# Binding the exposed helix of a Nostocales helix-turn-helix protein

How do you grip a surface that water already suits? Our site, on a helix-turn-helix domain-containing protein from Nostocales, offered arginines, hydroxyl groups, amides and aromatic rings. Covering polar groups strips away their water, so a binder has to supply replacement partners in the proper geometry.

The target sequence was: MKVRRIERKEIETPLLPKQIAQAQKNSGKAISEICEAVGFSRTYWYQIVNGREEAIAEETLRKIEEVLDVDFGVSFDD

The starting minibinder, 76 residues long, was: SSEEERFNEAIDRVLNLLVIEMHKDPNNPQEVFRRVARRTGASARVLLEAIEDYRKTNPEKAEEAEKALKRMFGLQ

The predicted pose of the binder on its target:
């Protein structure tokens, strides 16, 4: 019998808040439109782009990428 | 731009500044909110809508912000 500890992988992305902010500006999409499409509050958007979130889920990042049609180059591959 | 666009822009300005200022002074949510309201010049309606969005992510601080809003505008 094995006992497995669930492993959580995180990577450092210090430029990501500014990259997300710039991608929104480049998209021409309103912040309210992006938030509605991704499924989070405008408050959470501002917490992300001002670098106030310690981490975001990969799923959340991929939804932002899809709505903004951008690849931020974040990968968990070794 | 439409009146709705201007309303949403006003909400966005309040939320952006609220996130920034609350990070600087997280233990004084009522004072932070009063400062944000003063600096933005936002109407009570805009401020209330911003608080409701803020509540989705920060319910405890939003409750404190609502108390400050009621005091600022003489509401019960």
């Amino acid at each position: 019998m094995k006992v497995r500890r669930i492993e959580r992988k995180e990577i450092e992305t210090p430029l990501l808040p500014k990259q997300i902010a710039q991608a929104q500006k480049n998209s021409g999409k309103a912040i309210s439109e992006i938030c509605e499409a991704v499924g989070f509050s405008r408050t959470y958007w501002y917490q992300i782009v001002n670098g106030r979130e310690e981490a975001i889920a990969e799923e959340t990042l991929r939804k932002i990428e899809e709505v903004l049609d951008v690849d931020f180059g974040v990968s968990f591959d070794d | 731009s439409s009146e709705e666009e201007r309303f949403n822009e006003a909400i966005d300005r309040v939320l952006n500044l609220l996130v920034i200022e609350m990070h600087k002074d997280p233990n004084n949510p009522q004072e932070v909110f009063r400062r944000v309201a003063r600096r933005t010049g936002a109407s009570a309606r805009v401020l209330l809508e911003a608080i409701e969005d803020y509540r989705k992510t920060n319910p405890e601080k939003a409750e404190e912000a609502e108390k400050a809003l009621k005091r600022m505008f003489g509401l019960q």

Every structure and binding outcome here was predicted by computer, and none was measured in an experiment.

In the starting model, the binder's helix 1 ran along target Arg42, Tyr46, Gln47, Asn50 and Arg52, while its helix 3 met target Ser41, Arg42 and Thr43. A script chose the mutations and made each on the running best.

## The ends of the target helix

With D53S, in helix 3, the binder's affinity was predicted to fall steeply. Binder Asp53 had hydrogen-bonded to the backbone of target Arg42 and Thr43, and to the Thr43 side chain. Those residues begin a helix, where exposed backbone NH groups welcome a negative charge. Serine, short and neutral, probably could not fill that role, and the mutant found no reliable binding position.

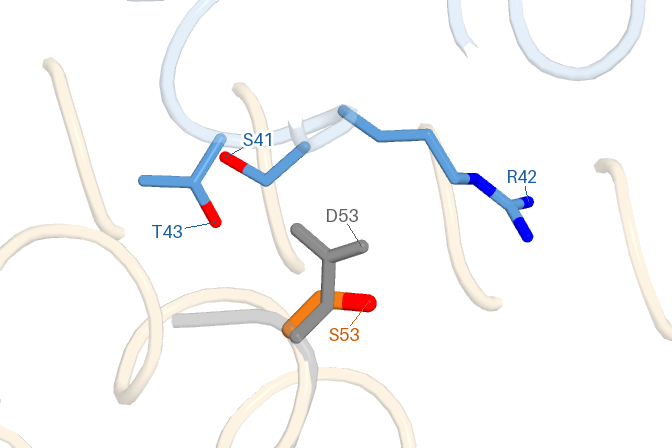
D53S laid onto the earlier pose, with the old side chain in gray, the new in orange, and target Ser41, Arg42 and Thr43 in blue. In every panel, a dashed line is a polar contact in that particular model; some don't hold up in repeat predictions, and the text doesn't count them.

The H23Y mutant's affinity was estimated to be higher than that of the running best. On helix 1, binder His23 had rested against target Arg52, and tyrosine did likewise, so the contacts alone did not explain the gain. Perhaps the larger ring offered the arginine a better surface. H23Y was carried forward.

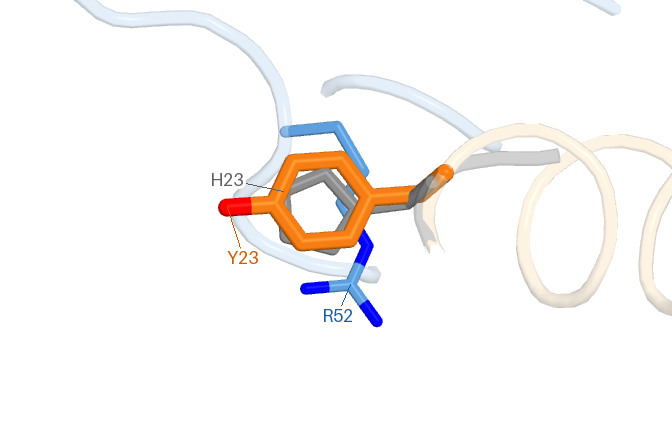
H23Y beside target Arg52.

When D53S was made on this Tyr23 background, the modelled affinity seemed far lower than the running best's. Binder Asp53 had retained its hydrogen bonds and also leaned on target Ser41, whereas the serine mutant could not be placed with confidence. Tyr23 apparently could not compensate.

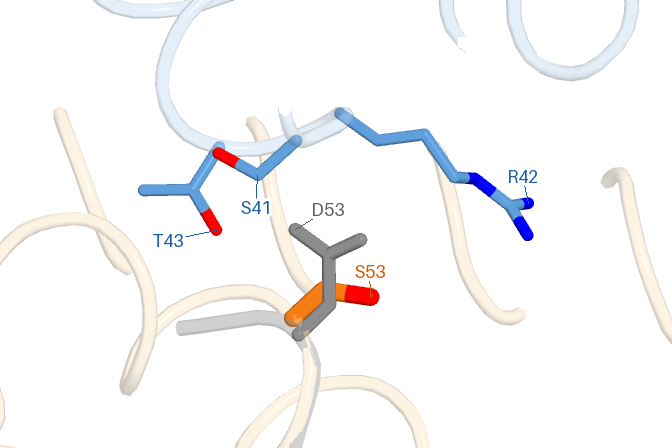
D53S superimposed on the earlier pose, near target Ser41, Arg42 and Thr43.

D53N was assessed next, and was predicted to underperform the running best badly. No convincing complex emerged. Asparagine has nearly the shape of aspartate but lacks its charge, which suggested that charge mattered against the backbone of target Arg42 and Thr43.

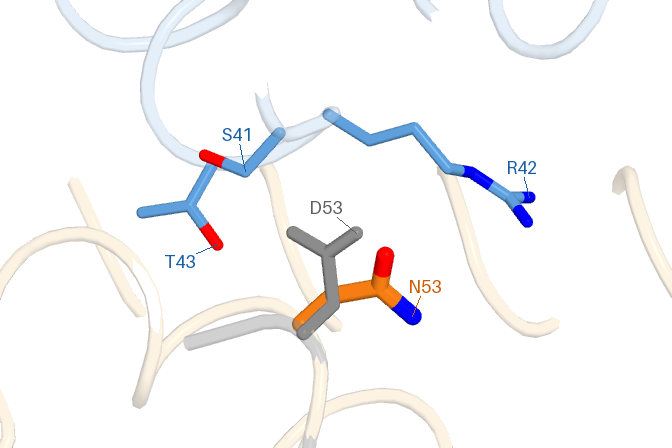
D53N laid onto the earlier pose, with target Ser41, Arg42 and Thr43.

Carrying D53R, the modelled complex appeared far less stable than the running best, and its geometry was uncertain. A long, positive side chain would plausibly be unwelcome both at the start of the target helix and beside target Arg42.

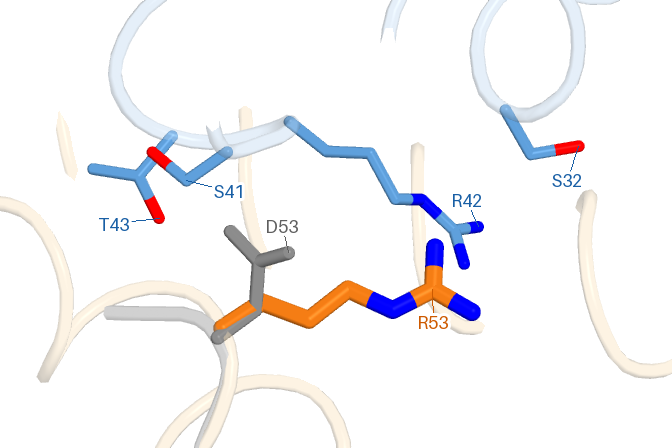
D53R overlaid on the earlier pose, among target Ser32, Ser41, Arg42 and Thr43.

## Helix 1 across target Tyr46

Against the target, the V19Y form was predicted to perform far worse than the running best. Binder Val19 had nestled against target Tyr46 and Gln47, but with tyrosine no dependable arrangement was found. The ring may have been too bulky for a space suited to a compact, nonpolar group.

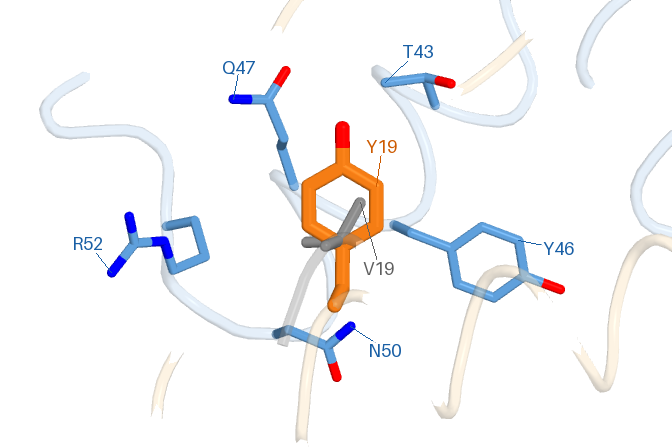
V19Y with target Thr43, Tyr46, Gln47, Asn50 and Arg52.

If the binder carried D12L, its affinity was expected to drop sharply. Binder Asp12 had formed a salt bridge with target Arg42 and touched target Tyr46. Leucine cannot pair with a charge, which probably helped leave this mutant without a well-defined binding mode.

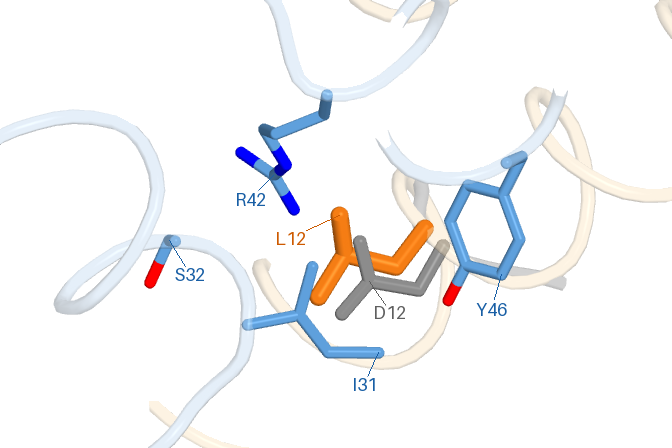
D12L laid onto the earlier pose, near target Ile31, Ser32, Arg42 and Tyr46.

## Around target Ser41 and Arg42

The K56G mutant's affinity was estimated to be far below that of the running best. Binder Lys56, in helix 3, had lain against target Ser41, while glycine made no lasting contact. Binder Asp53 also lost its contact with target Ser41 and the hydrogen bond from its own backbone to target Thr43, and binder Asn58 lost its hydrogen bond to target Gln47. Flexible glycine may have loosened this end of the helix.

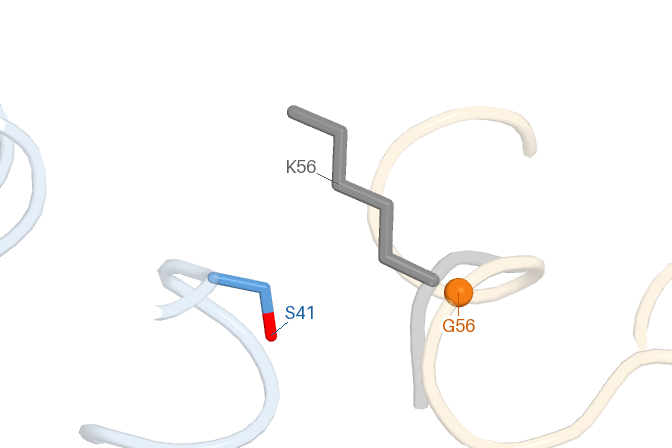
K56G beside target Ser41.

For N8M, in helix 1, computed affinity seemed much lower than the running best's. Methionine kept the hydrogen bond from the binder's backbone to target Arg42, but lost the one made by the asparagine side chain. Binder Asp53 also parted from target Ser41. The arginine apparently favored a polar partner here.

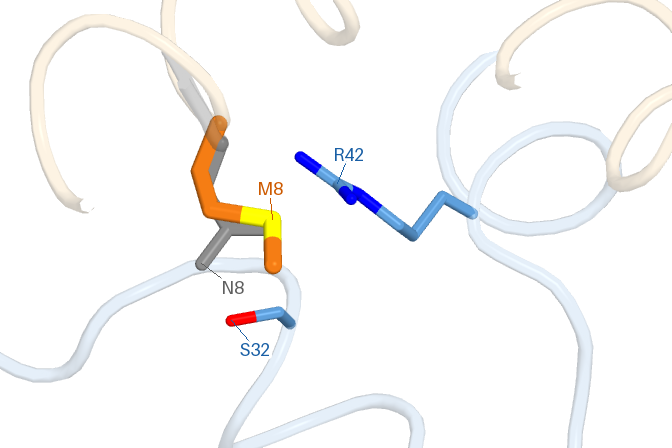
N8M with target Ser32 and Arg42.

## Along target Thr43 and Gln47

Y54M was assessed, and the binder underperformed the running best in the prediction. In helix 3, binder Tyr54 had pressed against target Thr43 and hydrogen-bonded to it through its own backbone. Methionine kept only the hydrogen bond. The bonds from the backbone of binder Asp53 to target Thr43 and from binder Asn58 to target Gln47 also disappeared, so the ring may have helped position its neighbors.

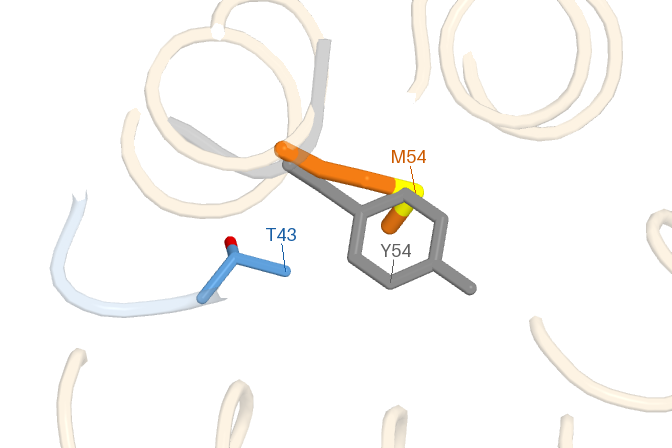
Y54M beside target Thr43.

With V19Q on helix 1, the computed complex appeared much less stable than the running best. Valine's fit against target Tyr46 and Gln47 gave way to an uncertain placement. Glutamine and tyrosine are both longer and more polar than valine, so either property could have been responsible.

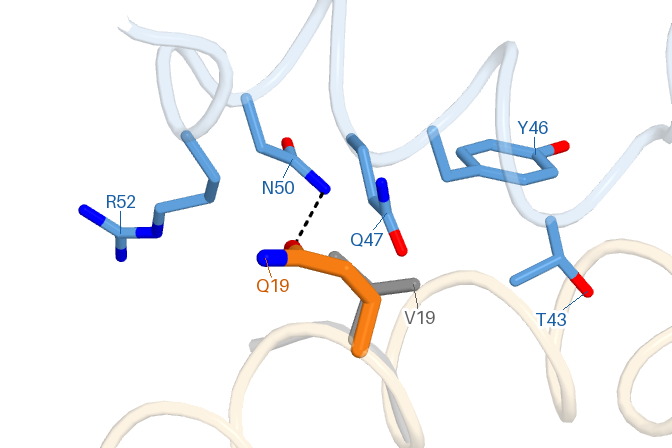
V19Q among target Thr43, Tyr46, Gln47, Asn50 and Arg52.

The Y54P form was predicted to fare far worse against the target than the running best, and it yielded no trustworthy pose. Proline removed the ring that had met target Thr43 and, lacking a backbone NH, probably distorted the binder's helix 3 right beside Asp53.

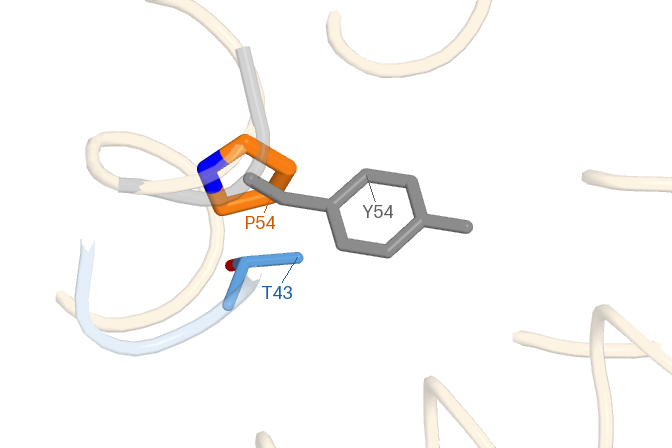
Y54P near target Thr43.

With Y54F, the binder's affinity was predicted to fall. Phenylalanine preserved both the packing and the backbone hydrogen bond with target Thr43, so the contacts left this loss unexplained. The tyrosine hydroxyl seemingly contributed in some other way.

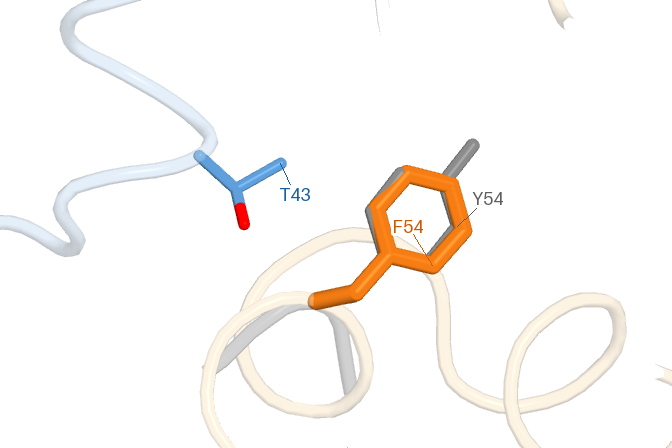
Y54F with target Thr43.

## The binder helices flanking target Arg42

The D12E mutant's affinity was estimated to be much lower than that of the running best. Glutamate kept the salt bridge to target Arg42 and the contact with target Tyr46, and binder Asp53 even gained a salt bridge to that arginine. However, binder Asn8 lost its hydrogen bonds to it, and binder Ile11 no longer touched it. The extra methylene may have shifted the arginine away from those partners.

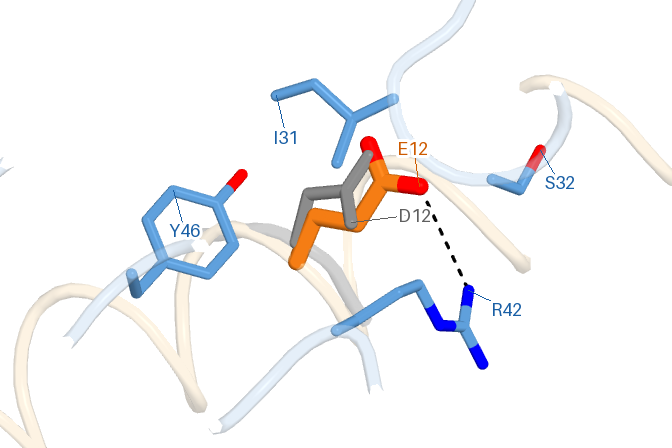
D12E with target Ile31, Ser32, Arg42 and Tyr46.

For L15A, modelled affinity seemed far below the running best's. Binder Leu15, in helix 1, had sat against both target Arg42 and Tyr46, while the alanine mutant had no clear docking position. A lone methyl group likely left a gap in the middle of the interface.

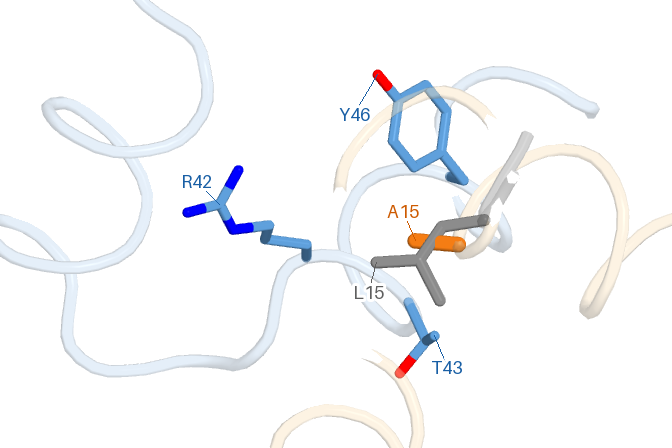
L15A near target Arg42, Thr43 and Tyr46.

When D53E was assessed, the binder was predicted to trail the running best by a wide margin, with no reliable placement. Glutamate kept the charge, but its length presumably spoiled the hydrogen-bond geometry at target Arg42 and Thr43. Taken with serine, asparagine and arginine, it suggested that this position needed both aspartate's charge and its reach.

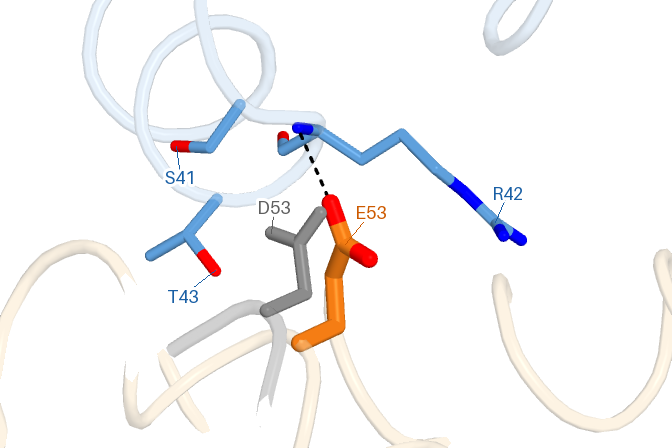
D53E beside target Ser41, Arg42 and Thr43.

## The isoleucines of helix 1

Carrying I20N, the predicted complex appeared more stable than the running best. Binder Ile20 had simply rested on target Asn50. Asparagine kept that contact and added hydrogen bonds to target Asn50 and Arg52, probably satisfying polar groups that a hydrocarbon could not. I20N joined H23Y in the running best.

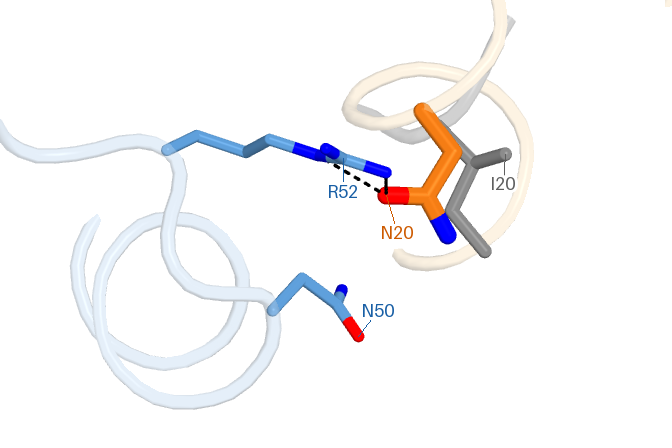
I20N with target Asn50 and Arg52.

Against the target, the I11T form was computed to perform about on a par with the running best. Threonine, branched like isoleucine, still lay against target Arg42, although binder Asn8 lost its side-chain hydrogen bond to that residue. The contacts did not reveal why this cost so little. I11T was not kept.

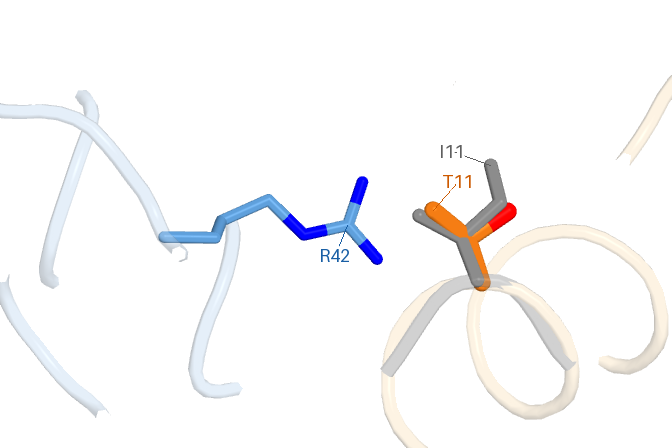
I11T beside target Arg42.

## The whole interface

The best design overall carried H23Y/I20N. It was predicted to bind far better than the starting design, with a confidently modelled interface.

Its sequence was: SSEEERFNEAIDRVLNLLVNEMYKDPNNPQEVFRRVARRTGASARVLLEAIEDYRKTNPEKAEEAEKALKRMFGLQ

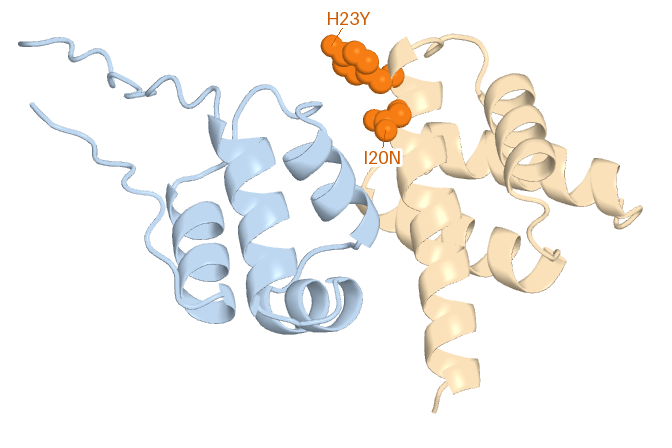
The final complex, with the target in pale blue, the binder in pale orange and the H23Y/I20N side chains as orange spheres.

So what did this target want? At the start of the target helix, the predictions favored a short carboxylate, binder Asp53, supported by Tyr54 and Lys56. Around target Arg42, they favored the amide of binder Asn8 and the short acid Asp12. Against target Tyr46, they preferred the fitted nonpolar side chains of binder Leu15 and Val19. The gains came near target Asn50 and Arg52, from a hydrogen-bonding amide at binder position 20 and a tyrosine at position 23, while position 11 accepted either isoleucine or threonine.

The predictions argued against glycine at binder position 56, proline or even phenylalanine at 54, a nonpolar methionine at 8, a trimmed side chain at 15, and longer, more polar ones at 19. At positions 12 and 53 they disfavored both removing the charge and lengthening the acid, so the safest choice for each was aspartate.